Side-chain requirements for a minibinder against a YbjN domain-containing protein

The site on this YbjN domain-containing protein from Oscillatoriales sets hydrophobic helix and loop surfaces beside polar strands and scattered charges. A binder has to cover the nonpolar patches while providing partners for the polar groups it takes away from water. All structures and binding outcomes here come from computational prediction, and none is measured in an assay.

The target sequence, possibly a single domain of the protein, is: MNYENKKDSDAFKILKQFLYEEGWEPEIIEDKKACRLNCNLENISVVLYTRILSDLDQFIVYVTSSISVPKEQLNIAAEYLHRVNYGLRVASFEMNYEDGEVRCKGCIDFEGDVLSKIYIRNIIYLVLKTADYYFPGLAIVLQELKTIDEVIAELQA

The starting minibinder, 88 residues long, is: MKRFKFKELTDEEFEKVQNKIKENKALRSAVLLMSGGKPFLFMPDEIADSFSEEFDPDEAEEVDAEEALEILEEKFGSFFKGYKNFKQ

Predicted starting complex, target first:
Amino acid sequence: MNYENKKDSDAFKILKQFLYEEGWEPEIIEDKKACRLNCNLENISVVLYTRILSDLDQFIVYVTSSISVPKEQLNIAAEYLHRVNYGLRVASFEMNYEDGEVRCKGCIDFEGDVLSKIYIRNIIYLVLKTADYYFPGLAIVLQELKTIDEVIAELQA
Amino acid sequence: MKRFKFKELTDEEFEKVQNKIKENKALRSAVLLMSGGKPFLFMPDEIADSFSEEFDPDEAEEVDAEEALEILEEKFGSFFKGYKNFKQ
């Protein structure tokens, strides 16, 4: 094993160790150095996808829910997500215009250092909490139960 | 006037519904919610019959928009509570 492969193995090992220590049983995707699992949050069910990008020394967290945006509502969803994002610092929402998938993302560039278990925990939980807080509002907007203005005002109240 | 369906899911129903939504883009207006650790399905009425293989459609409660908001606020009121205490 060359030096780069050993370093990458260590980061992925740390990620897996953290997830098991939290009591989770992730699906391990070895060839991508990724872990996937279902999380039942306080307000919504999500899929947590975590991955070590070995060639870039990056750790990526994606959180998705069952919510997907119909083609005719992409612009309304984009406005909601954009207005939510303006108040976020670490996590952000992204939407794929091709299929309406929405995800909450966080990323750590750990080039030149060791990926800390503390940083893994902090970003995973922040992305999960952000998703849990804002995904339900997206659902309300898409179902036309409230306008974007009404939902944003309630979230900022 | 818009109509909706609302149903608490068993764990088996939850898994089946998740998989069906993933496989069918037309069902992506269906939302899986959680309250007190229990999964709930909330959706426009017009797609409810698409889940007839996953659960008996008569088990879902039909509601209008006002009733839907009332249920959502009662069961999922934490949608609106966390922002003042949430910091990023």

In the starting model, binder residues Val31, Leu32 and Met34 lie along the target around Asn43, Ser45 and Ser66. Binder Phe4 and Phe42 cover target Gln143 and Leu145, while the binder's tail reaches target Tyr133 and Arg89. Every mutation is made in the binder, and each mutant is built from and compared with the current lead, initially the starting design.

The binder is first altered by Gln18→Lys, and its predicted grip on the target stays as it was. Gln18, in the first helix, hydrogen bonds to target Ser45, whereas lysine only grazes Ser45 and Asn38. That bond appears dispensable. The mutation is not retained.

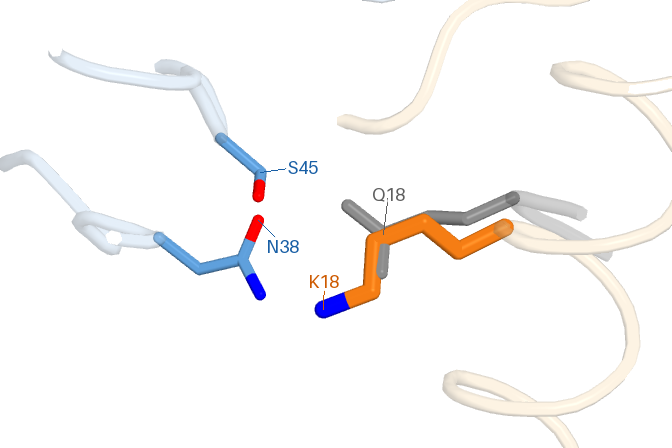
Gln18→Lys beside target Asn38 and Ser45, with the old side chain in gray, the new one in orange and target residues in blue. Here and below, any dashes link polar atoms that lie close in one sampled model; only those that persist from model to model count as bonds in the text.

As a result of Lys84→Ser, predicted affinity is neither gained nor lost. Lys84, in the tail, rests against target Ala157, and the shorter serine finds no lasting partner. Elsewhere, contacts both form and break, perhaps offsetting one another. Lys84 stays.

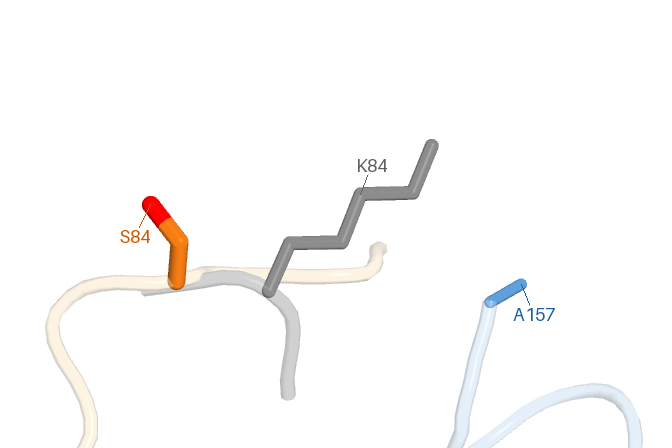
Lys84→Ser with target Ala157.

Phe80→Tyr is likely neutral for binding, relative to the current lead. Phe80, in the third helix, packs against target Ile140 and Glu154. The mutant cannot be positioned with confidence, so the fate of the added hydroxyl is unknown and the tie is weak evidence of tolerance. Phe80 is kept.

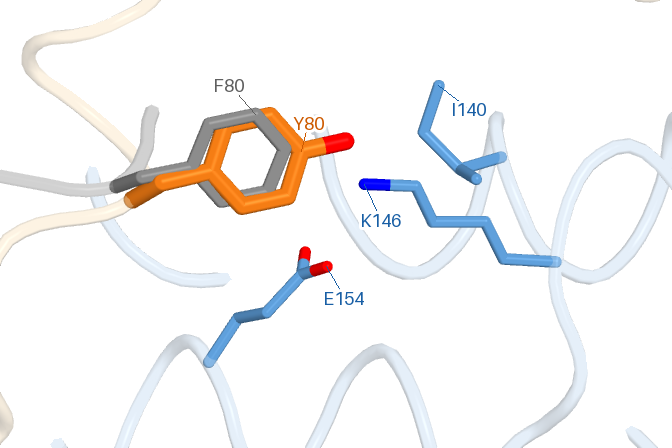
Phe80→Tyr near target Ile140, Lys146 and Glu154.

Leu33→Tyr, applied to this binder, yields a tighter predicted binder of the target. Leu33, in the second strand, scarcely reaches target Asn43 and Ile44, while tyrosine packs against target Pro136. Aromatic rings pair well with proline, and the larger side chain plausibly fills unused space. Binder Ala30 also gains a backbone hydrogen bond to target Ser66, although some other contacts lapse. This mutant becomes the current lead.

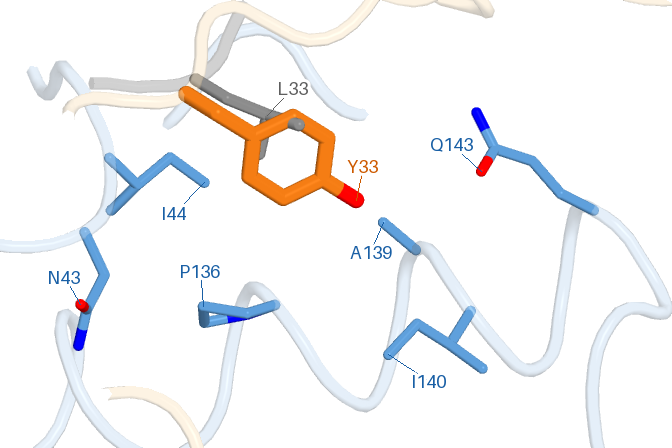
Leu33→Tyr among target Asn43, Ile44, Pro136, Ala139, Ile140 and Gln143.

For Tyr83→Arg, the prediction is an improvement. The tail residue Tyr83 packs against target Tyr133, whereas Arg83 hydrogen bonds to it through its own backbone. Any residue has that backbone, so arginine may help indirectly by letting the tail settle differently. The gain comes even though binder Tyr33 slips off target Pro136. Arg83 is carried forward.

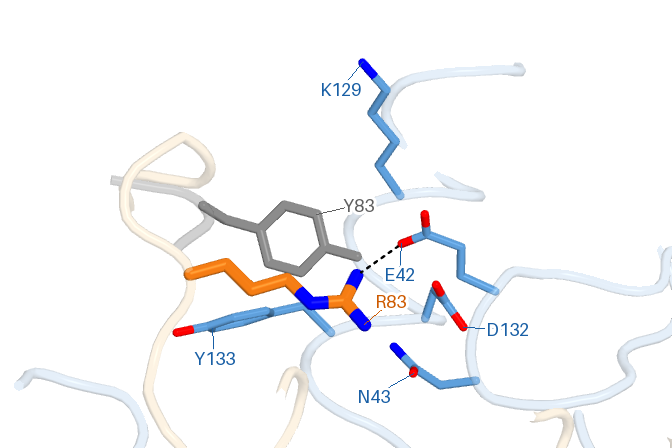
Tyr83→Arg near target Glu42, Asn43, Lys129, Asp132 and Tyr133.

With Leu72→Arg, predicted binding weakens sharply. Leu72, in the third helix, makes only glancing contact with target Ile140 and Leu145, and the mutant has no reliable placement. A charge is probably costly in such nonpolar surroundings, and it may also disturb the binder's own packing. The mutation is discarded.

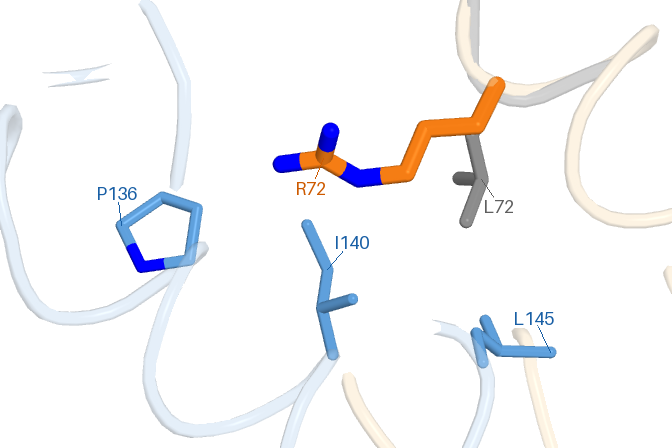
Leu72→Arg near target Pro136, Ile140 and Leu145.

The binder is next altered by Gln88→Gly, leaving its modelled grip unchanged. In the current lead, this last residue only brushes target Gly87 and Arg89. Glycine forms backbone-to-backbone hydrogen bonds with target Arg89, Val90 and Ala91. These bring no net benefit, possibly because pinning a flexible chain end costs entropy. Gln88 remains.

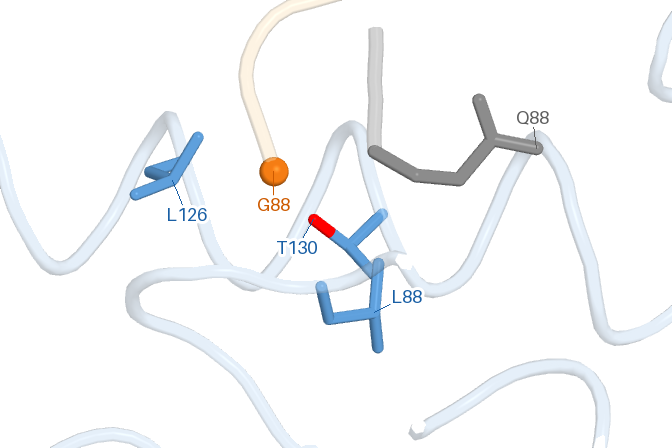
Gln88→Gly near target Leu88, Leu126 and Thr130, with the old binder overlaid on the new pose.

As a result of Tyr33→Leu and Phe86→Leu together, much predicted affinity is lost. Tyr33 lightly touches the target around Ile44 and Pro136, and Phe86, in the tail, packs against target Lys129, Thr130 and Tyr133. The double mutant gives no trustworthy pose. Leu33 is compatible with a bound pose in the starting design, which casts suspicion on the loss of the Phe86 ring, but the effects are not separated. Both aromatic residues stay.

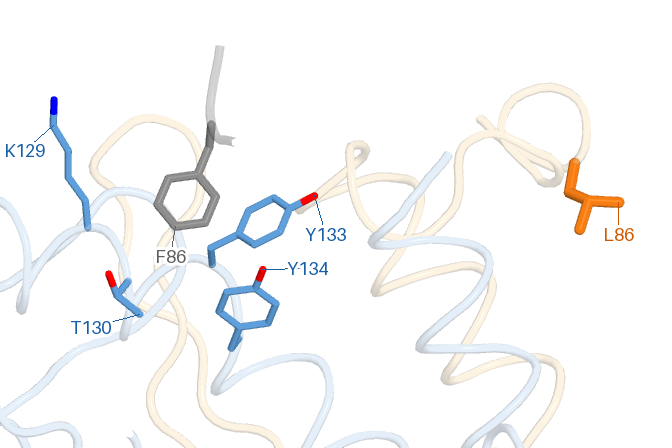
Phe86→Leu near target Lys129, Thr130, Tyr133 and Tyr134, with the mutant overlaid on the earlier design's pose.

Relative to the current lead, Ser78→Thr is expected to be neutral for binding. Ser78, in the third helix, is by now only marginally in contact with target Asn43, and threonine has no persistent target contact. Little seems to depend on this side chain, and serine is kept.

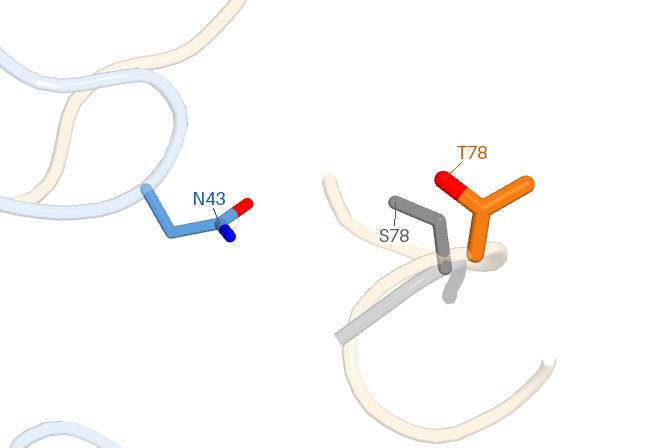
Ser78→Thr beside target Asn43.

Arg28→Glu yields a looser binder in the prediction. Arg28, in the loop after the first helix, packs on target Ser68 and pairs with it backbone to backbone. Glutamate keeps the packing but hydrogen bonds through its side chain instead, while binder Lys25 picks up bonds to target Ser68 and Asp99. The lost backbone pairing and a negative charge near target Glu101 are both plausible causes. Arg28 is retained.

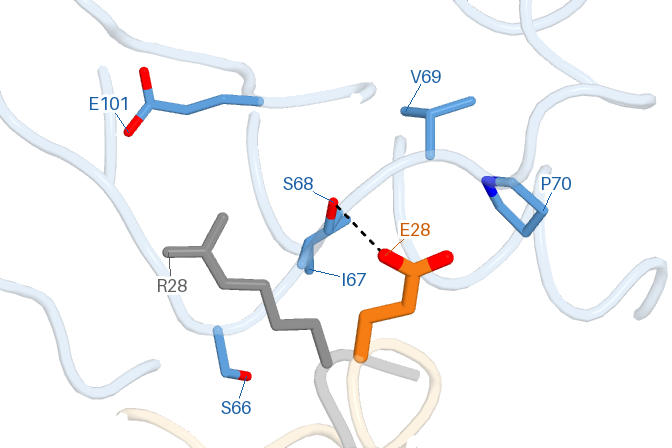
Arg28→Glu beside target Ser66, Ile67, Ser68, Val69, Pro70 and Glu101.

For Gln18→Arg, the computed result is an improvement. The glutamine's hydrogen bond to target Ser45 gives way to arginine packing against target Asn38, and binder Tyr33 returns to target Pro136. Lysine here was neutral in an earlier background, so positive charge alone seems insufficient. Arginine's longer reach and flat guanidinium group may suit the asparagine amide better. The mutant becomes the current lead.

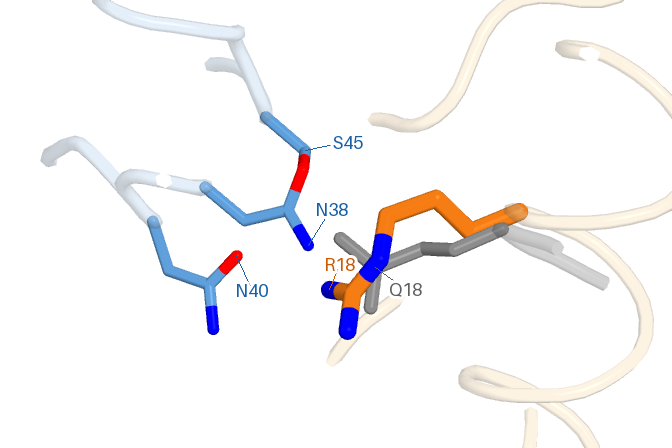
Gln18→Arg beside target Asn38, Asn40 and Ser45.

With Ala30→Val, predicted binding weakens. Both residues make the same backbone hydrogen bond to target Ser66, so the local contacts do not explain the result. Elsewhere, binder Phe14 leaves target Asn40 and binder Tyr33 leaves target Pro136, suggesting that a branched side chain in this loop shifts how the binder sits. Alanine stays.

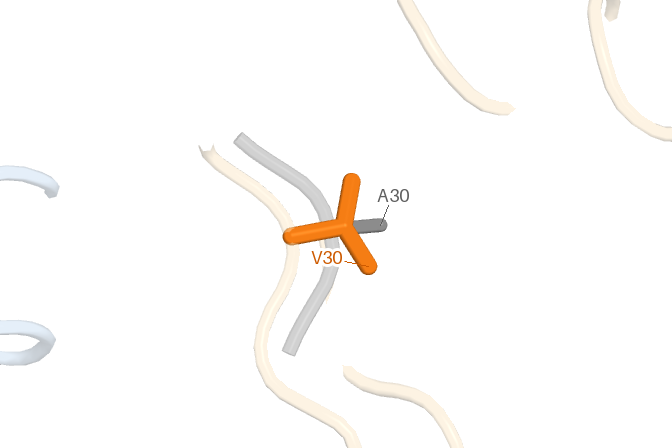
Ala30→Val, with no target residue close enough to be drawn.

The binder is then altered by Met34→Tyr and Arg83→Phe, and its predicted grip is greatly loosened. Met34, in the second strand, nestles against target Asn40, Leu41, Asn43, Ile44 and Ser45 and pairs with the Asn43 backbone. Arg83 at this stage packs on target Tyr133. No dependable pose emerges for the mutant. A rigid ring may fit poorly where flexible methionine sits, and phenylalanine may undo the benefit of Arg83, but neither can be blamed alone. Both are dropped.

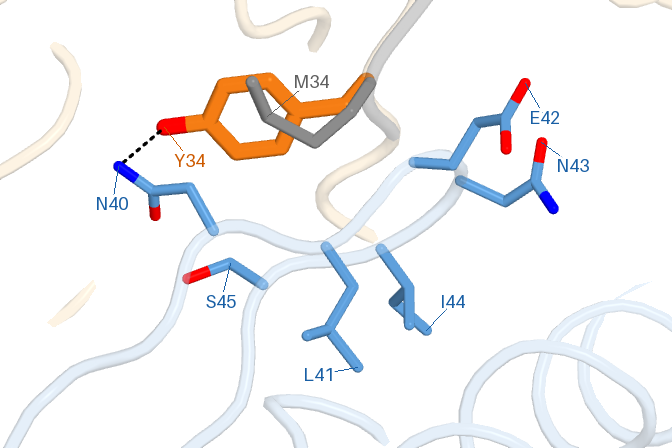
Met34→Tyr beside the target stretch from Asn40 to Ser45.

As a result of Lys22→Gln, predicted affinity is gained. Lys22, in the first helix, holds a positive charge close to target Arg36. Glutamine is neutral and hydrogen bonds to both Arg36 and target Asn38, so the gain probably reflects a repulsion replaced by an attraction. Binder Tyr33 meanwhile moves from target Pro136 to Ile44. Gln22 joins the current lead.

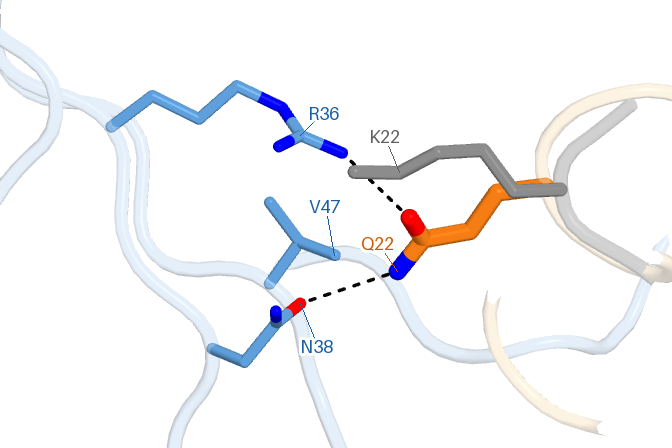
Lys22→Gln beside target Arg36, Asn38 and Val47.

Lys81→Gly is likely neutral for binding compared with the current lead. Neither residue at this loop position keeps up a contact with the target, which is consistent with the lack of effect. The mutation is not carried forward.

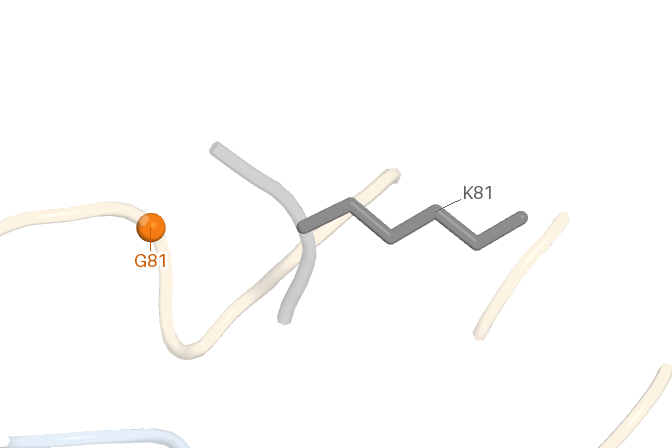
Lys81→Gly, with the old binder overlaid on the new pose and no target residue near enough to show.

Ser29→Leu and Ala65→Lys, applied together, yield a tighter predicted binder. Ser29, in a loop, only skims target Gln143, whereas leucine packs against target Pro70 and Leu142 and hydrogen bonds to Gln143 through its backbone. In the third helix, Ala65 hardly reaches target Leu145, but lysine lies against it, presumably using its hydrocarbon stem. Binder Arg28 also gains contacts with target Ser68, Val69 and Pro70. Better coverage of nonpolar surface is a reasonable explanation, though the credit cannot be divided. Both mutations enter the current lead.

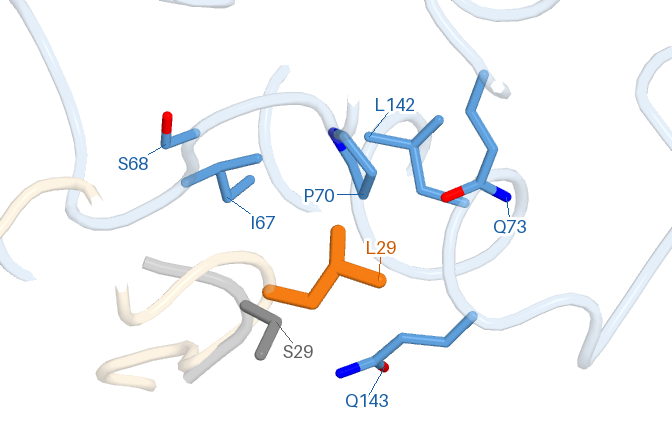
Ser29→Leu among target Ile67, Ser68, Pro70, Gln73, Leu142 and Gln143.

For Ala68→Met, the prediction is a setback. Ala68, in the third helix, makes slight contact with target Leu145, and methionine packs on both Leu145 and Gln143. However, binder Phe4 loses Leu145, and the hydrogen bonds from binder Arg28 to target Ser68 and from binder Leu29 to target Gln143 break. Despite some new packing elsewhere, the extra bulk seems to crowd an occupied patch. Ala68 is kept.

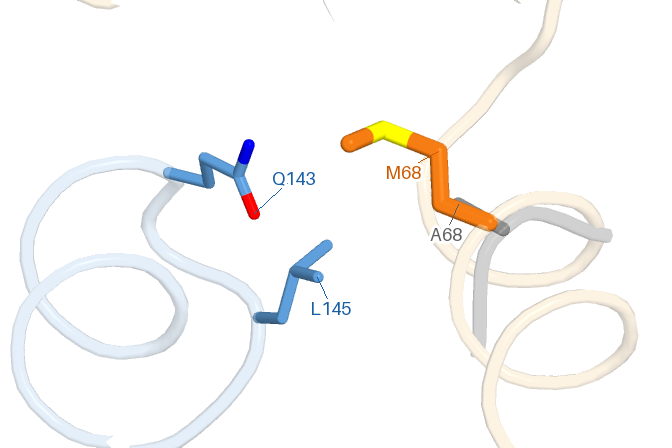
Ala68→Met beside target Gln143 and Leu145.

With Phe42→Leu and Phe79→Ile, predicted binding weakens. Phe42, in the third strand, covers target Gln143 and Leu145, while leucine offers only a backbone hydrogen bond to Gln143. Phe79, in the third helix, packs on target Asn43 and Pro136, while isoleucine merely brushes Asn43 and Ile140. Other third-helix residues gain contacts, but binder Gln22 loses its bond to target Arg36, and binder Lys25 its salt bridge to target Asp99. The smaller side chains probably leave gaps, though their separate effects are unknown. Neither is adopted.

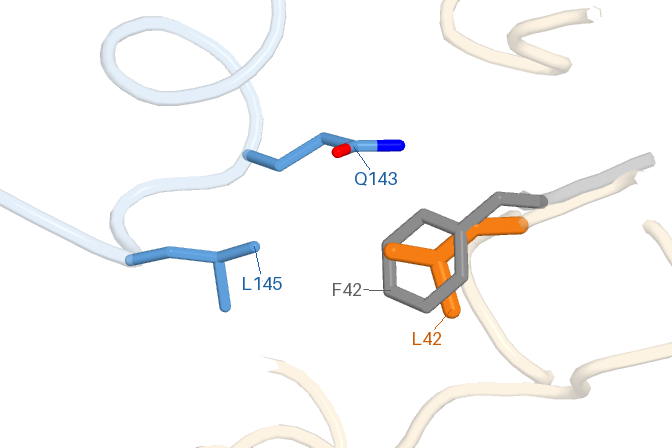
Phe42→Leu beside target Gln143 and Leu145.

The best design overall carries Gln18→Arg, Lys22→Gln, Ser29→Leu, Leu33→Tyr, Ala65→Lys and Tyr83→Arg. It is predicted to bind far better than the starting design, and its interface is modelled with confidence.

Its sequence is: MKRFKFKELTDEEFEKVRNKIQENKALRLAVLYMSGGKPFLFMPDEIADSFSEEFDPDEAEEVDKEEALEILEEKFGSFFKGRKNFKQ

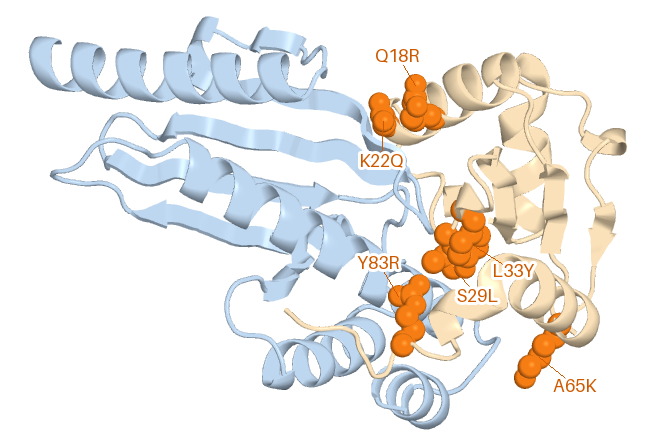
The whole final complex, with the target in pale blue, the binder in pale orange and the side chains that differ from the start as orange spheres.

The predictions favor a binder whose central segment hydrogen bonds through its backbone to target Asn43, Ser45 and Ser66, with a small residue at binder position 30, tyrosine at 33 against target Ile44 and Pro136, and methionine retained at 34. Around it, they favor keeping binder Phe42, Phe79 and Phe86 over target Leu145, Pro136 and Tyr133, respectively, and adding Leu29 and Lys65 to cover target Pro70, Leu142 and Leu145. The evidence for Met34 and these flanking residues comes from paired mutations. At the polar edges, the preferred binder residues are Arg18 against target Asn38, neutral Gln22 facing target Arg36, Arg28 along the target's Ser68 loop and Arg83 beside target Tyr133.

The predictions disfavor positive charge at binder position 22 or 72, negative charge at 28, added bulk at 30 or 68, and replacing pairs of interface aromatics with smaller side chains. The mutations tried at binder positions 78, 81, 84 and 88 make little difference. Added contacts appear most useful when they fill vacant space or relieve a repulsion without displacing the interactions around them.